The target is a transcriptional regulator of the Spx/MgsR family. Its site is a mostly helical surface on which acidic side chains lie among leucines and a lysine, and the binder is a nanobody (VHH).

Target sequence: MIKVYGITTCGSVKKALSFFKAKVIPYSFVDLKTTQISEETLEEWLSKQPLLRLFNTKGTKFKTLNLSKELSDEAKKEWLLKEQLLFKRPIVECEDGALLVGFDEELYLRTFSS

Starting nanobody: QVQLVESGGGLVQPGGSLRLSCAASGFTHNLFALGWFRQDPGKEREFVAALRWSDGSTAYADSVKGRFTISRDNAKNTLYLQMNNPKPEDTAVYYCARSLLFSSGFNAERIRYWGQGTQVTVSS

Folding the sequences together gives this model.
Amino acid sequence: MIKVYGITTCGSVKKALSFFKAKVIPYSFVDLKTTQISEETLEEWLSKQPLLRLFNTKGTKFKTLNLSKELSDEAKKEWLLKEQLLFKRPIVECEDGALLVGFDEELYLRTFSS
Amino acid sequence: QVQLVESGGGLVQPGGSLRLSCAASGFTHNLFALGWFRQDPGKEREFVAALRWSDGSTAYADSVKGRFTISRDNAKNTLYLQMNNPKPEDTAVYYCARSLLFSSGFNAERIRYWGQGTQVTVSS
């Protein structure tokens, strides 16, 4: 089962969910506002994607927290564990174990059309 | 899955030396820290030293600075603790530990992966 992590008010998440619905691809949605991801889940994501790709410097939470774009890797990990709205969205766990970050229609077409 | 196996414990005389090893497996990235804690019976585990795997940065408890050296062999996924000039108060069970965080996050309450421990006894 494909898992989609995000929040429903995020434009990129809406695009990803619309893509799966239009293609009739089954998925489950994990709401980052109500479901705390585990440290083990973050470790698994880091095995598949670099930390820089997982950390959202463009979102509302980053701006309201007044964070620096020069945060160290240690600081980024600490922030993600305590404030998960700092994750880039959506994060998509594919059935084959791949991890997609953000919405990219061309990538989604290549990944889910076979 | 992460596994940590300590070895090298035993009896050592004050002023001697001993090297502990921690064979680590199950790594899928390098954004973690490995380190050493020690414990007397009936007490909480005490931080000794830690090493950030990505760049080799180290941290030491004040009680061991200048006497103990933490190091690694990247090719063997092995962490070491070189114990020089050990004192009777260094007698303890030594545990290898792993955390996602290095600096403020390398403390006993946040450790999710522990080895089984190896006894070090410094004769009085």

Numbering runs sequentially along each chain and follows no antibody scheme. At the start, the nanobody's CDR1 lies against target E43, L46 and K77, CDR2 reaches target E74, and CDR3 spans the target stretches from E39 to E43 and from E74 to L81. All structures and effects on binding come from computer modelling, with nothing measured. Each mutant is made from the best nanobody so far, called the parent sequence, and compared with it.

The first mutant is H29N + D55E. In CDR1, H29 hydrogen-bonds to target E43 and rests against E43 and L46, while D55 in CDR2 has no stable partner. Predicted affinity decreases sharply, and the mutant cannot be placed reliably on the target. Losing the histidine ring's contacts might matter, but this pair cannot tell us which edit is responsible.

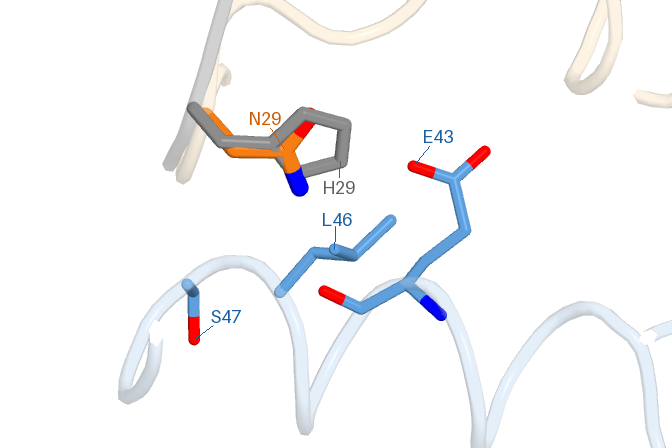
H29N overlaid on the parent's pose near target E43, L46 and S47, with the old side chain gray, the new one orange and target residues blue. These views use one predicted model apiece and draw its polar contacts as dashes; the text follows the consensus of the predictions, so the two can differ.

F102L changes a CDR3 residue whose backbone hydrogen-bonds to target E74. The calculation strongly disfavors it, and no dependable binding geometry emerges. Leucine offers the same backbone groups, so that contact does not explain the result. The aromatic ring may help to shape the loop.

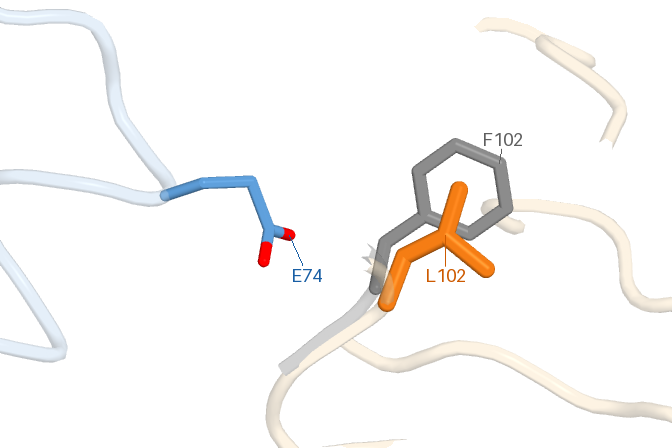
F102L beside target E74.

Now take D55E alone, at the CDR2 position that has no lasting contact with the target. Predicted affinity is essentially unchanged, and the edit is not kept. E55 finds no partner either. Elsewhere, the backbone of binder S103 gains a hydrogen bond to target E74, and binder L31 loses contact with target L46. The first mutant's loss therefore seems to involve H29N, alone or in combination.

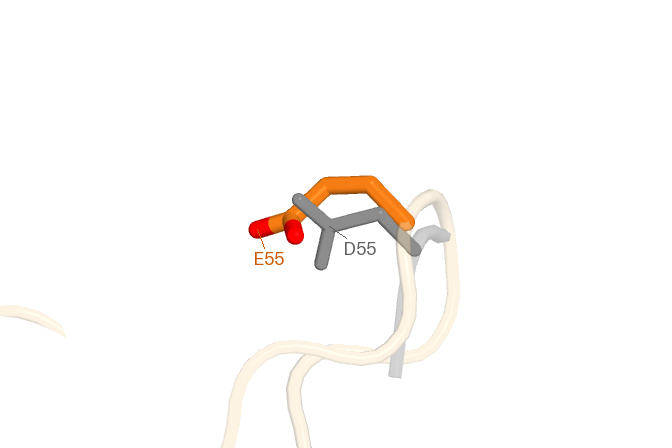
D55E, with no target residue near enough to draw.

R98I + R110S replaces two CDR3 arginines, which form salt bridges with target E43 and E39, respectively. The modelled interaction gets much weaker, leaving no trustworthy structure to inspect. Neither isoleucine nor serine can balance a carboxylate's charge, so lost ion pairing is a plausible cause, though we cannot divide it between the positions.

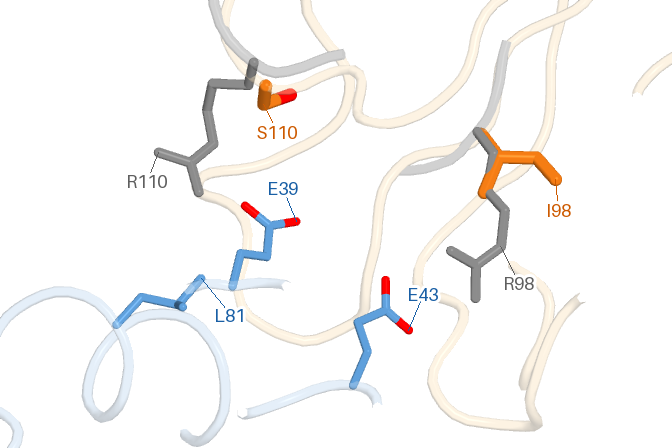
R98I and R110S superimposed on the parent's pose, with target E39, E43 and L81.

L100R + S104A + R112L also lies within CDR3. L100 nestles among target E39, L42, E43 and K77, and its backbone hydrogen-bonds to K77. S104 hydrogen-bonds to target E78, and R112 pairs with target E39 and E40. There is a large decrease in predicted affinity, and the nanobody's placement becomes uncertain. Nonpolar packing, a hydroxyl and salt bridges are all disturbed at once, and any could contribute.

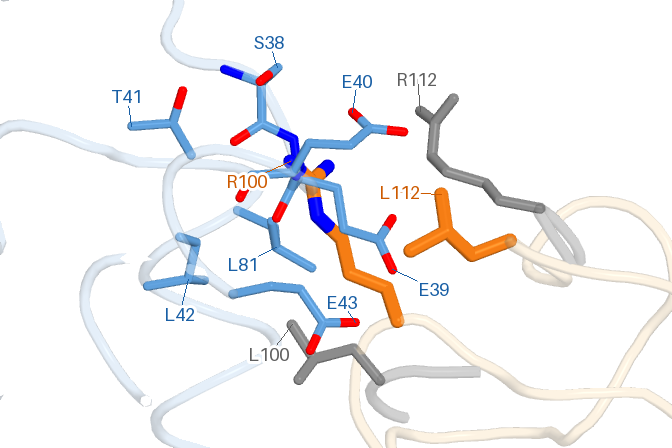
L100R and R112L on the parent's pose, near target S38 through E43 and L81.

In R52P + L100F + R112E, the same leucine and arginine change along with CDR2's R52, which lies against target E74 and forms a salt bridge with it. This mutant is heavily disfavored by the calculation and has no reliable bound structure. Chemistry suggests several causes: proline restricts the backbone, phenylalanine needs more room than leucine, and E112 would face acidic target residues.

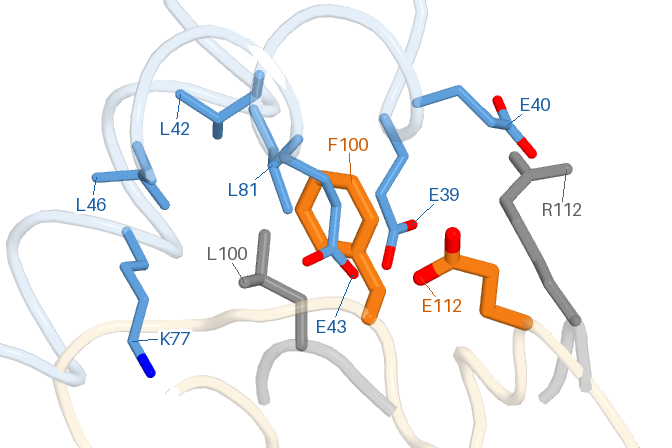
L100F and R112E on the parent's pose, among target E39, E40, L42, E43, L46, K77 and L81.

H29T + L100R alters two binder residues that both touch target E43, the histidine also reaching L46 and the leucine E39, L42 and K77. The modelled interaction becomes far weaker, and new contacts cannot be assigned. Arginine might seem a natural match for nearby glutamates, but their side chains also have nonpolar stems, which may suit leucine better. L100R has not been separated from its companion edits, however.

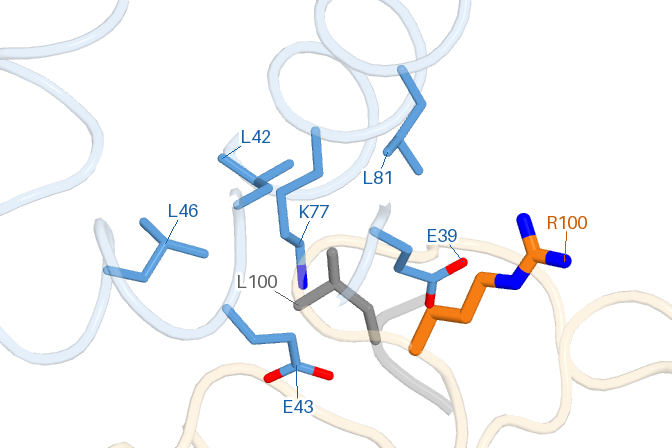
L100R overlaid on the parent's pose, with target E39, L42, E43, L46, K77 and L81.

H29N + R52A + F106M makes an edit in each CDR. H29 contacts target E43 and L46, R52 pairs with target E74, and F106 has no persistent contact. Predicted affinity increases, and this mutant becomes the parent sequence. N29 hydrogen-bonds to the backbone of target L46, A52 only grazes E74, and M106 remains without a partner. Binder L31 gains packing against target D73, and binder L101 against target E39. No single edit can take the credit, but in this combination both the histidine and the R52 salt bridge are dispensable.

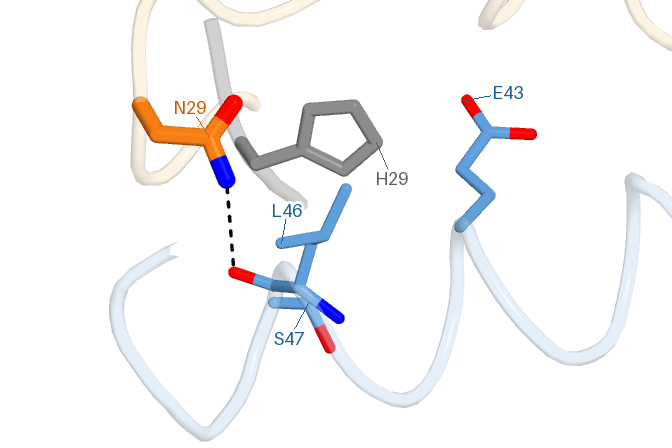
H29N beside target E43, L46 and S47.

On this new background comes D55E + G105L, at two positions where the nanobody makes no consistent contact. The calculation favors the pair, and both edits are carried forward. E55 now hydrogen-bonds to target S72 and to the backbone of D73 and E74, and it leans on E74. L105 makes no stable contact, though it could affect the shape of CDR3.

Recall that D55E alone made no difference, and that H29N + D55E was strongly disfavored in the starting sequence. Both are now in the parent sequence, so context matters. One possibility is that shortening residue 52 makes room for the glutamate to reach the target backbone.

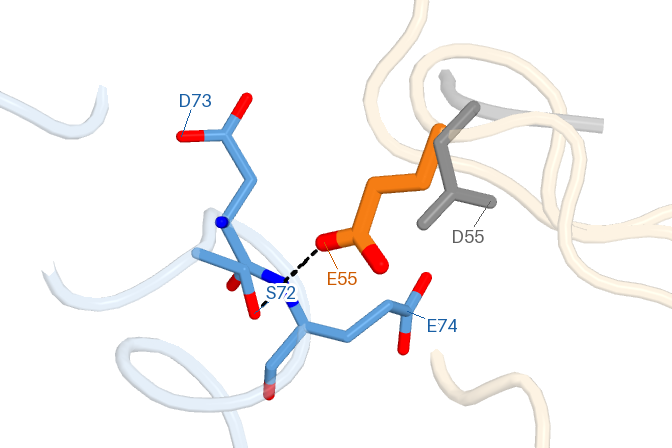
D55E with target S72, D73 and E74.

N29H + E55D + R110K combines two reversions with an exchange of basic residues. N29 bonds to the backbone of target L46, E55 engages target S72 through E74, and R110 pairs with target E39. The modelled interaction gets weaker. H29 recovers its hydrogen bond to target E43 and lies against E43, L46 and S47, but neither D55 nor K110 holds a contact. Binder L100 also loses its packing with target L46, and L101 its backbone bond to target E39. Aspartate and lysine preserve charge, so their shorter reach or different geometry may be the difficulty.

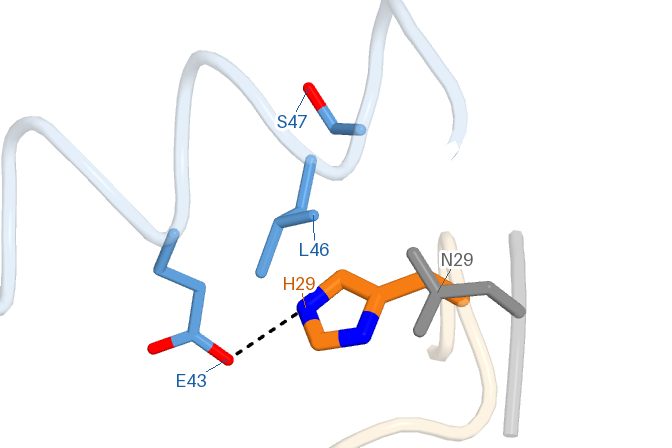
N29H near target E43, L46 and S47.

L100G removes a side chain that, in the parent sequence, touches target E39, L42, E43, L46 and K77. Predicted affinity decreases greatly. G100 keeps the backbone hydrogen bond to K77 but none of the packing. Binder L31 loses contact with target L51, L101 loses its backbone bond to target E39, and binder E55 sits close to the like charge of target E74. This single edit shows that the leucine matters, probably by filling space between the helices and steadying the loop.

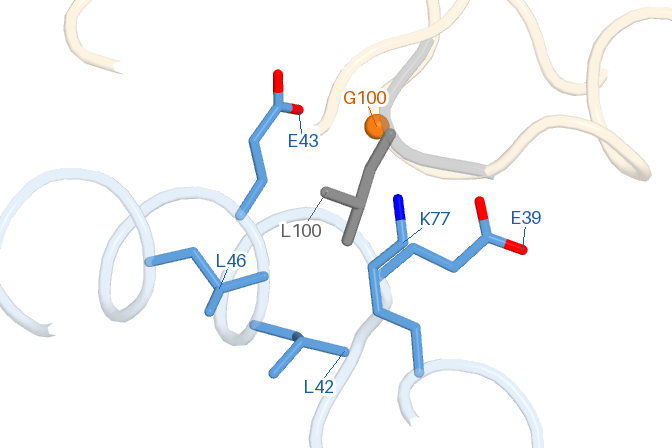
L100G surrounded by target E39, L42, E43, L46 and K77.

R112D reverses the charge of a residue that now rests on target E40 and forms salt bridges with E40 and E43. It is strongly disfavored by the calculation, which yields no credible arrangement of the complex. The likely reason is that attraction to these glutamates turns into repulsion.

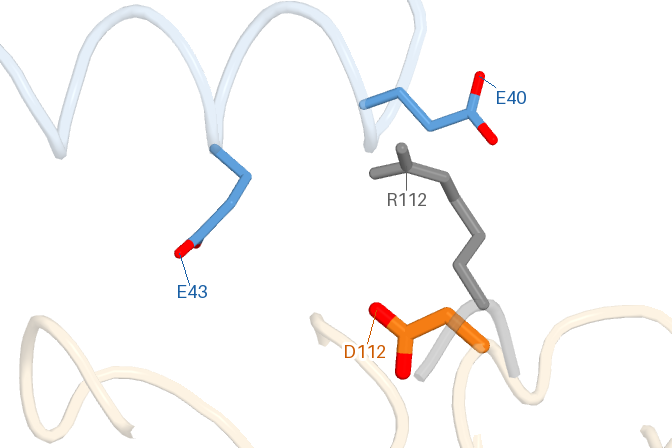
R112D beside target E40 and E43.

Next door, I111V shortens by one carbon a CDR3 side chain with no regular target contact. The modelled interaction gets stronger, and the edit joins the parent sequence. V111 does not engage the target either, but the backbone of binder L100 gains a hydrogen bond to target E39. The effect is presumably indirect, perhaps through an adjustment in how the loop sits.

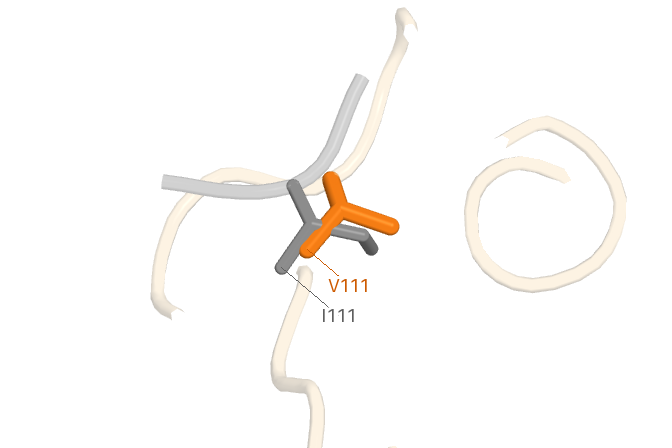
I111V, with no target residue within drawing distance.

L100K puts a flexible, positively charged side chain where leucine fits among target E39, L42, E43, L46 and K77. Predicted affinity decreases steeply, and the binding mode is left unresolved. As the arginine mutants suggested, nearby glutamates do not guarantee a place for a cation. Lysine probably pays too much for shedding water in this partly nonpolar setting.

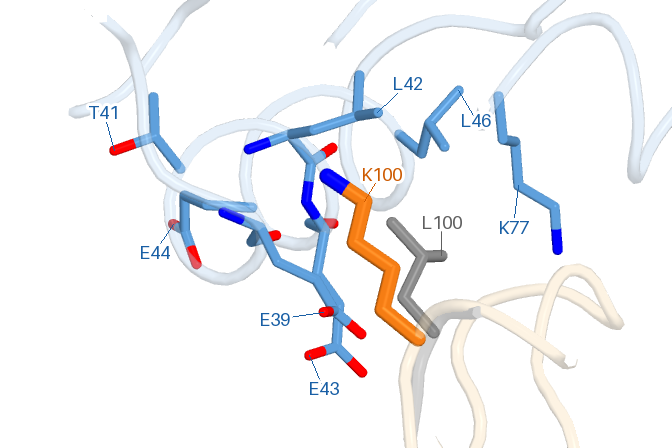
L100K on the parent's pose, with target residues including E39, L42, E43, L46 and K77.

Consider A52V + L101S + Y113L. A52 now touches target E74, and Y113 only brushes target E43. L101 lies against target E39, K77 and E78, with a backbone hydrogen bond to E39. The modelled interaction is much weaker, with no well-defined complex. Serine's small polar side chain would give up much of leucine's packing, a reasonable explanation, although the other edits may contribute.

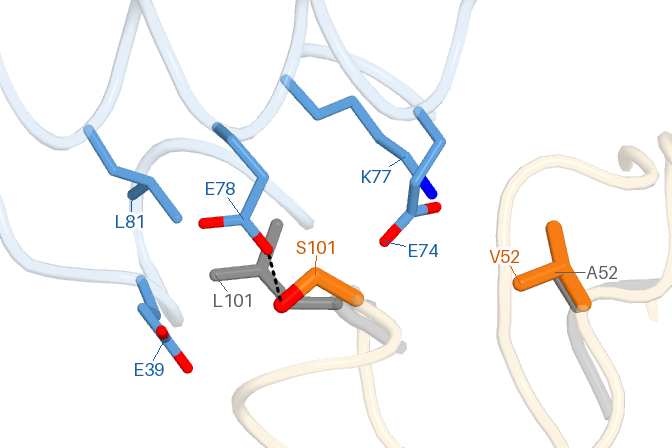
L101S and A52V with target E39, E74, K77, E78 and L81.

R98P + S103D changes the arginine paired with target E43 and a CDR3 serine that hydrogen-bonds to target E78. The calculation disfavors this mutant by a wide margin. P98 has no lasting target contact, and D103 places its negative charge near E78. A lost attraction and an added repulsion probably combine, and proline may also distort the base of the loop.

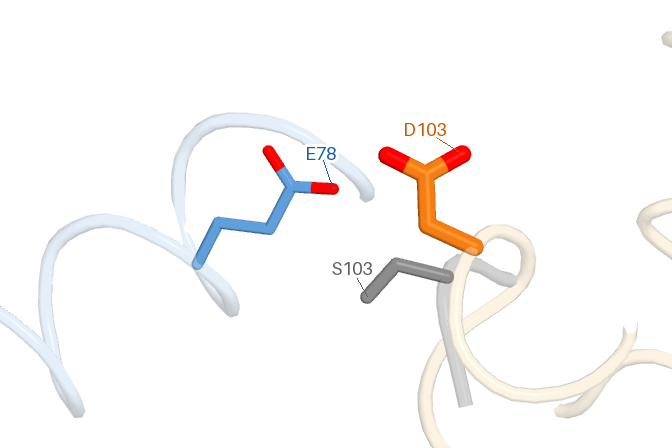
S103D next to target E78.

A52H + S103R enlarges two small residues, the alanine against target E74 and the serine bonded to target E78. Predicted affinity decreases. H52 packs with E74 and hydrogen-bonds to it, and R103 forms a salt bridge with E78. Binder E55, however, loses its packing with target E74 and its bonds to the D73 and E74 backbone. The new contacts apparently fail to repay that loss, which fits the idea that a large residue at 52 competes with E55.

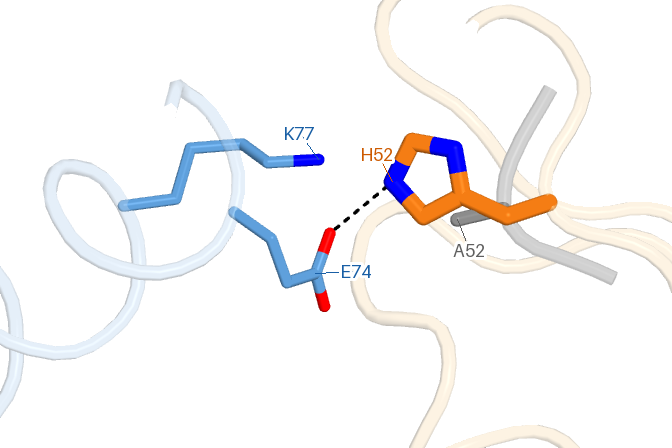
A52H near target E74 and K77.

L31I + L100W + F102T edits three hydrophobic residues. L31 touches target L46, L51 and D73, L100 fills its place beside target L42 and L46, and both bond through their backbones to target K77. F102 meets target E74 through packing and a backbone bond. The modelled interaction weakens greatly, and no reliable contacts can be read. Tryptophan may be too bulky, while branching near the backbone in isoleucine and threonine could alter the loops, but these effects cannot be separated.

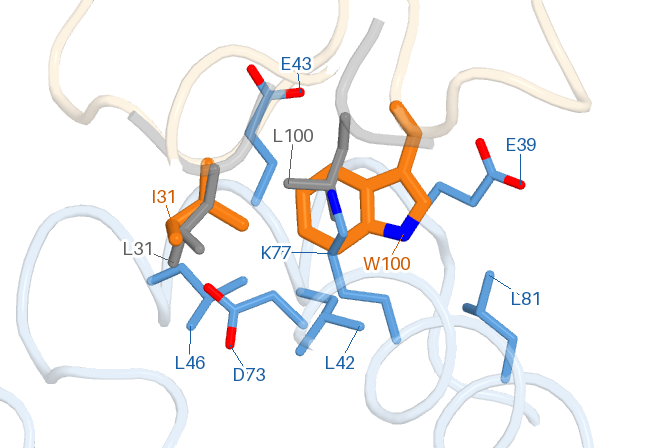
L100W and L31I among target E39, L42, E43, L46, D73, K77 and L81.

S54N + S103Y + S104P replaces three serines. S54 in CDR2 scarcely reaches target D73, whereas S103 and S104 hydrogen-bond to target E78 and E39, respectively. The result is a large decrease in predicted affinity. N54 gains a hydrogen bond to D73, but Y103 only skims E78 and P104 has no stable contact. Binder L100 and L101 lose their backbone bonds to target E39, and L100 its packing with target L46. Such spreading losses suggest a change in CDR3 shape, possibly from the proline.

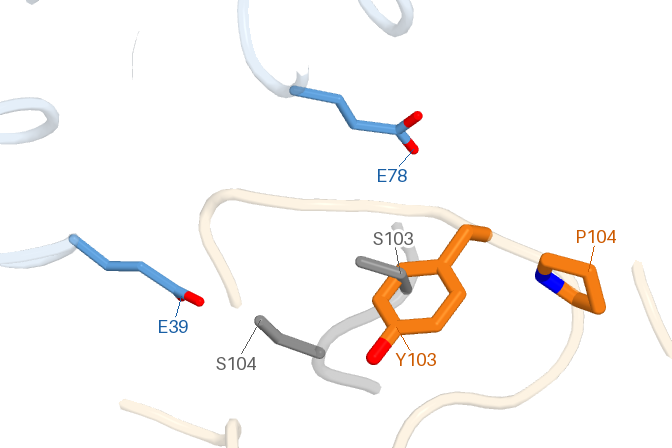
S103Y and S104P with target E39 and E78.

The best design overall carries H29N + R52A + D55E + G105L + F106M + I111V. The calculation strongly favors it over the starting nanobody, and its interface is predicted with confidence.

Final sequence: QVQLVESGGGLVQPGGSLRLSCAASGFTNNLFALGWFRQDPGKEREFVAALAWSEGSTAYADSVKGRFTISRDNAKNTLYLQMNNPKPEDTAVYYCARSLLFSSLMNAERVRYWGQGTQVTVSS

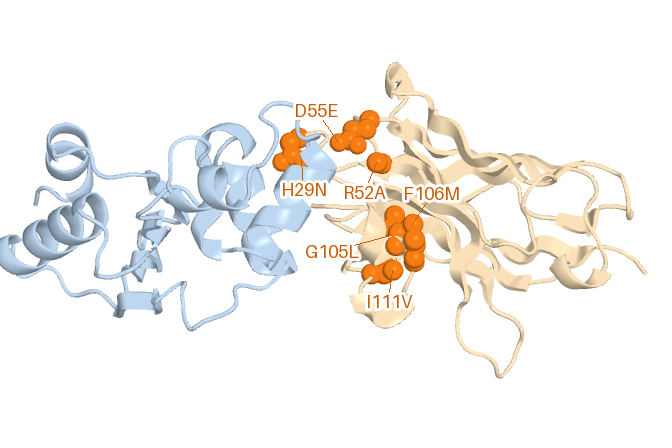
The whole final complex, with the target pale blue, the binder pale orange and side chains that differ from the start as orange spheres.

For this target, the predictions favor a nonpolar center with positive charge around it. Binder L100 fits among target E39, L42, E43, L46 and K77, supported by binder L31 and L101, and all three add backbone hydrogen bonds. Around them, binder R98 pairs with target E43, R110 with E39, and R112 with E40 and E43. Single edits give the clearest support for leucine at 100, phenylalanine at 102 and arginine at 112, while the case for the others rests on contacts and combined edits.

At the edges, the favored combination has N29 and E55 bonding to the target backbone, a small alanine at 52, and serines at 103 and 104 bonding to target E78 and E39. Valine is preferred to isoleucine at 111, despite making no direct contact. The predictions argue against glycine or positive charge at 100, and less directly against aromatic bulk there. They also argue against acidic residues at 112 and probably 103, and suggest caution with prolines in these loops and with any new contact that displaces those of E55.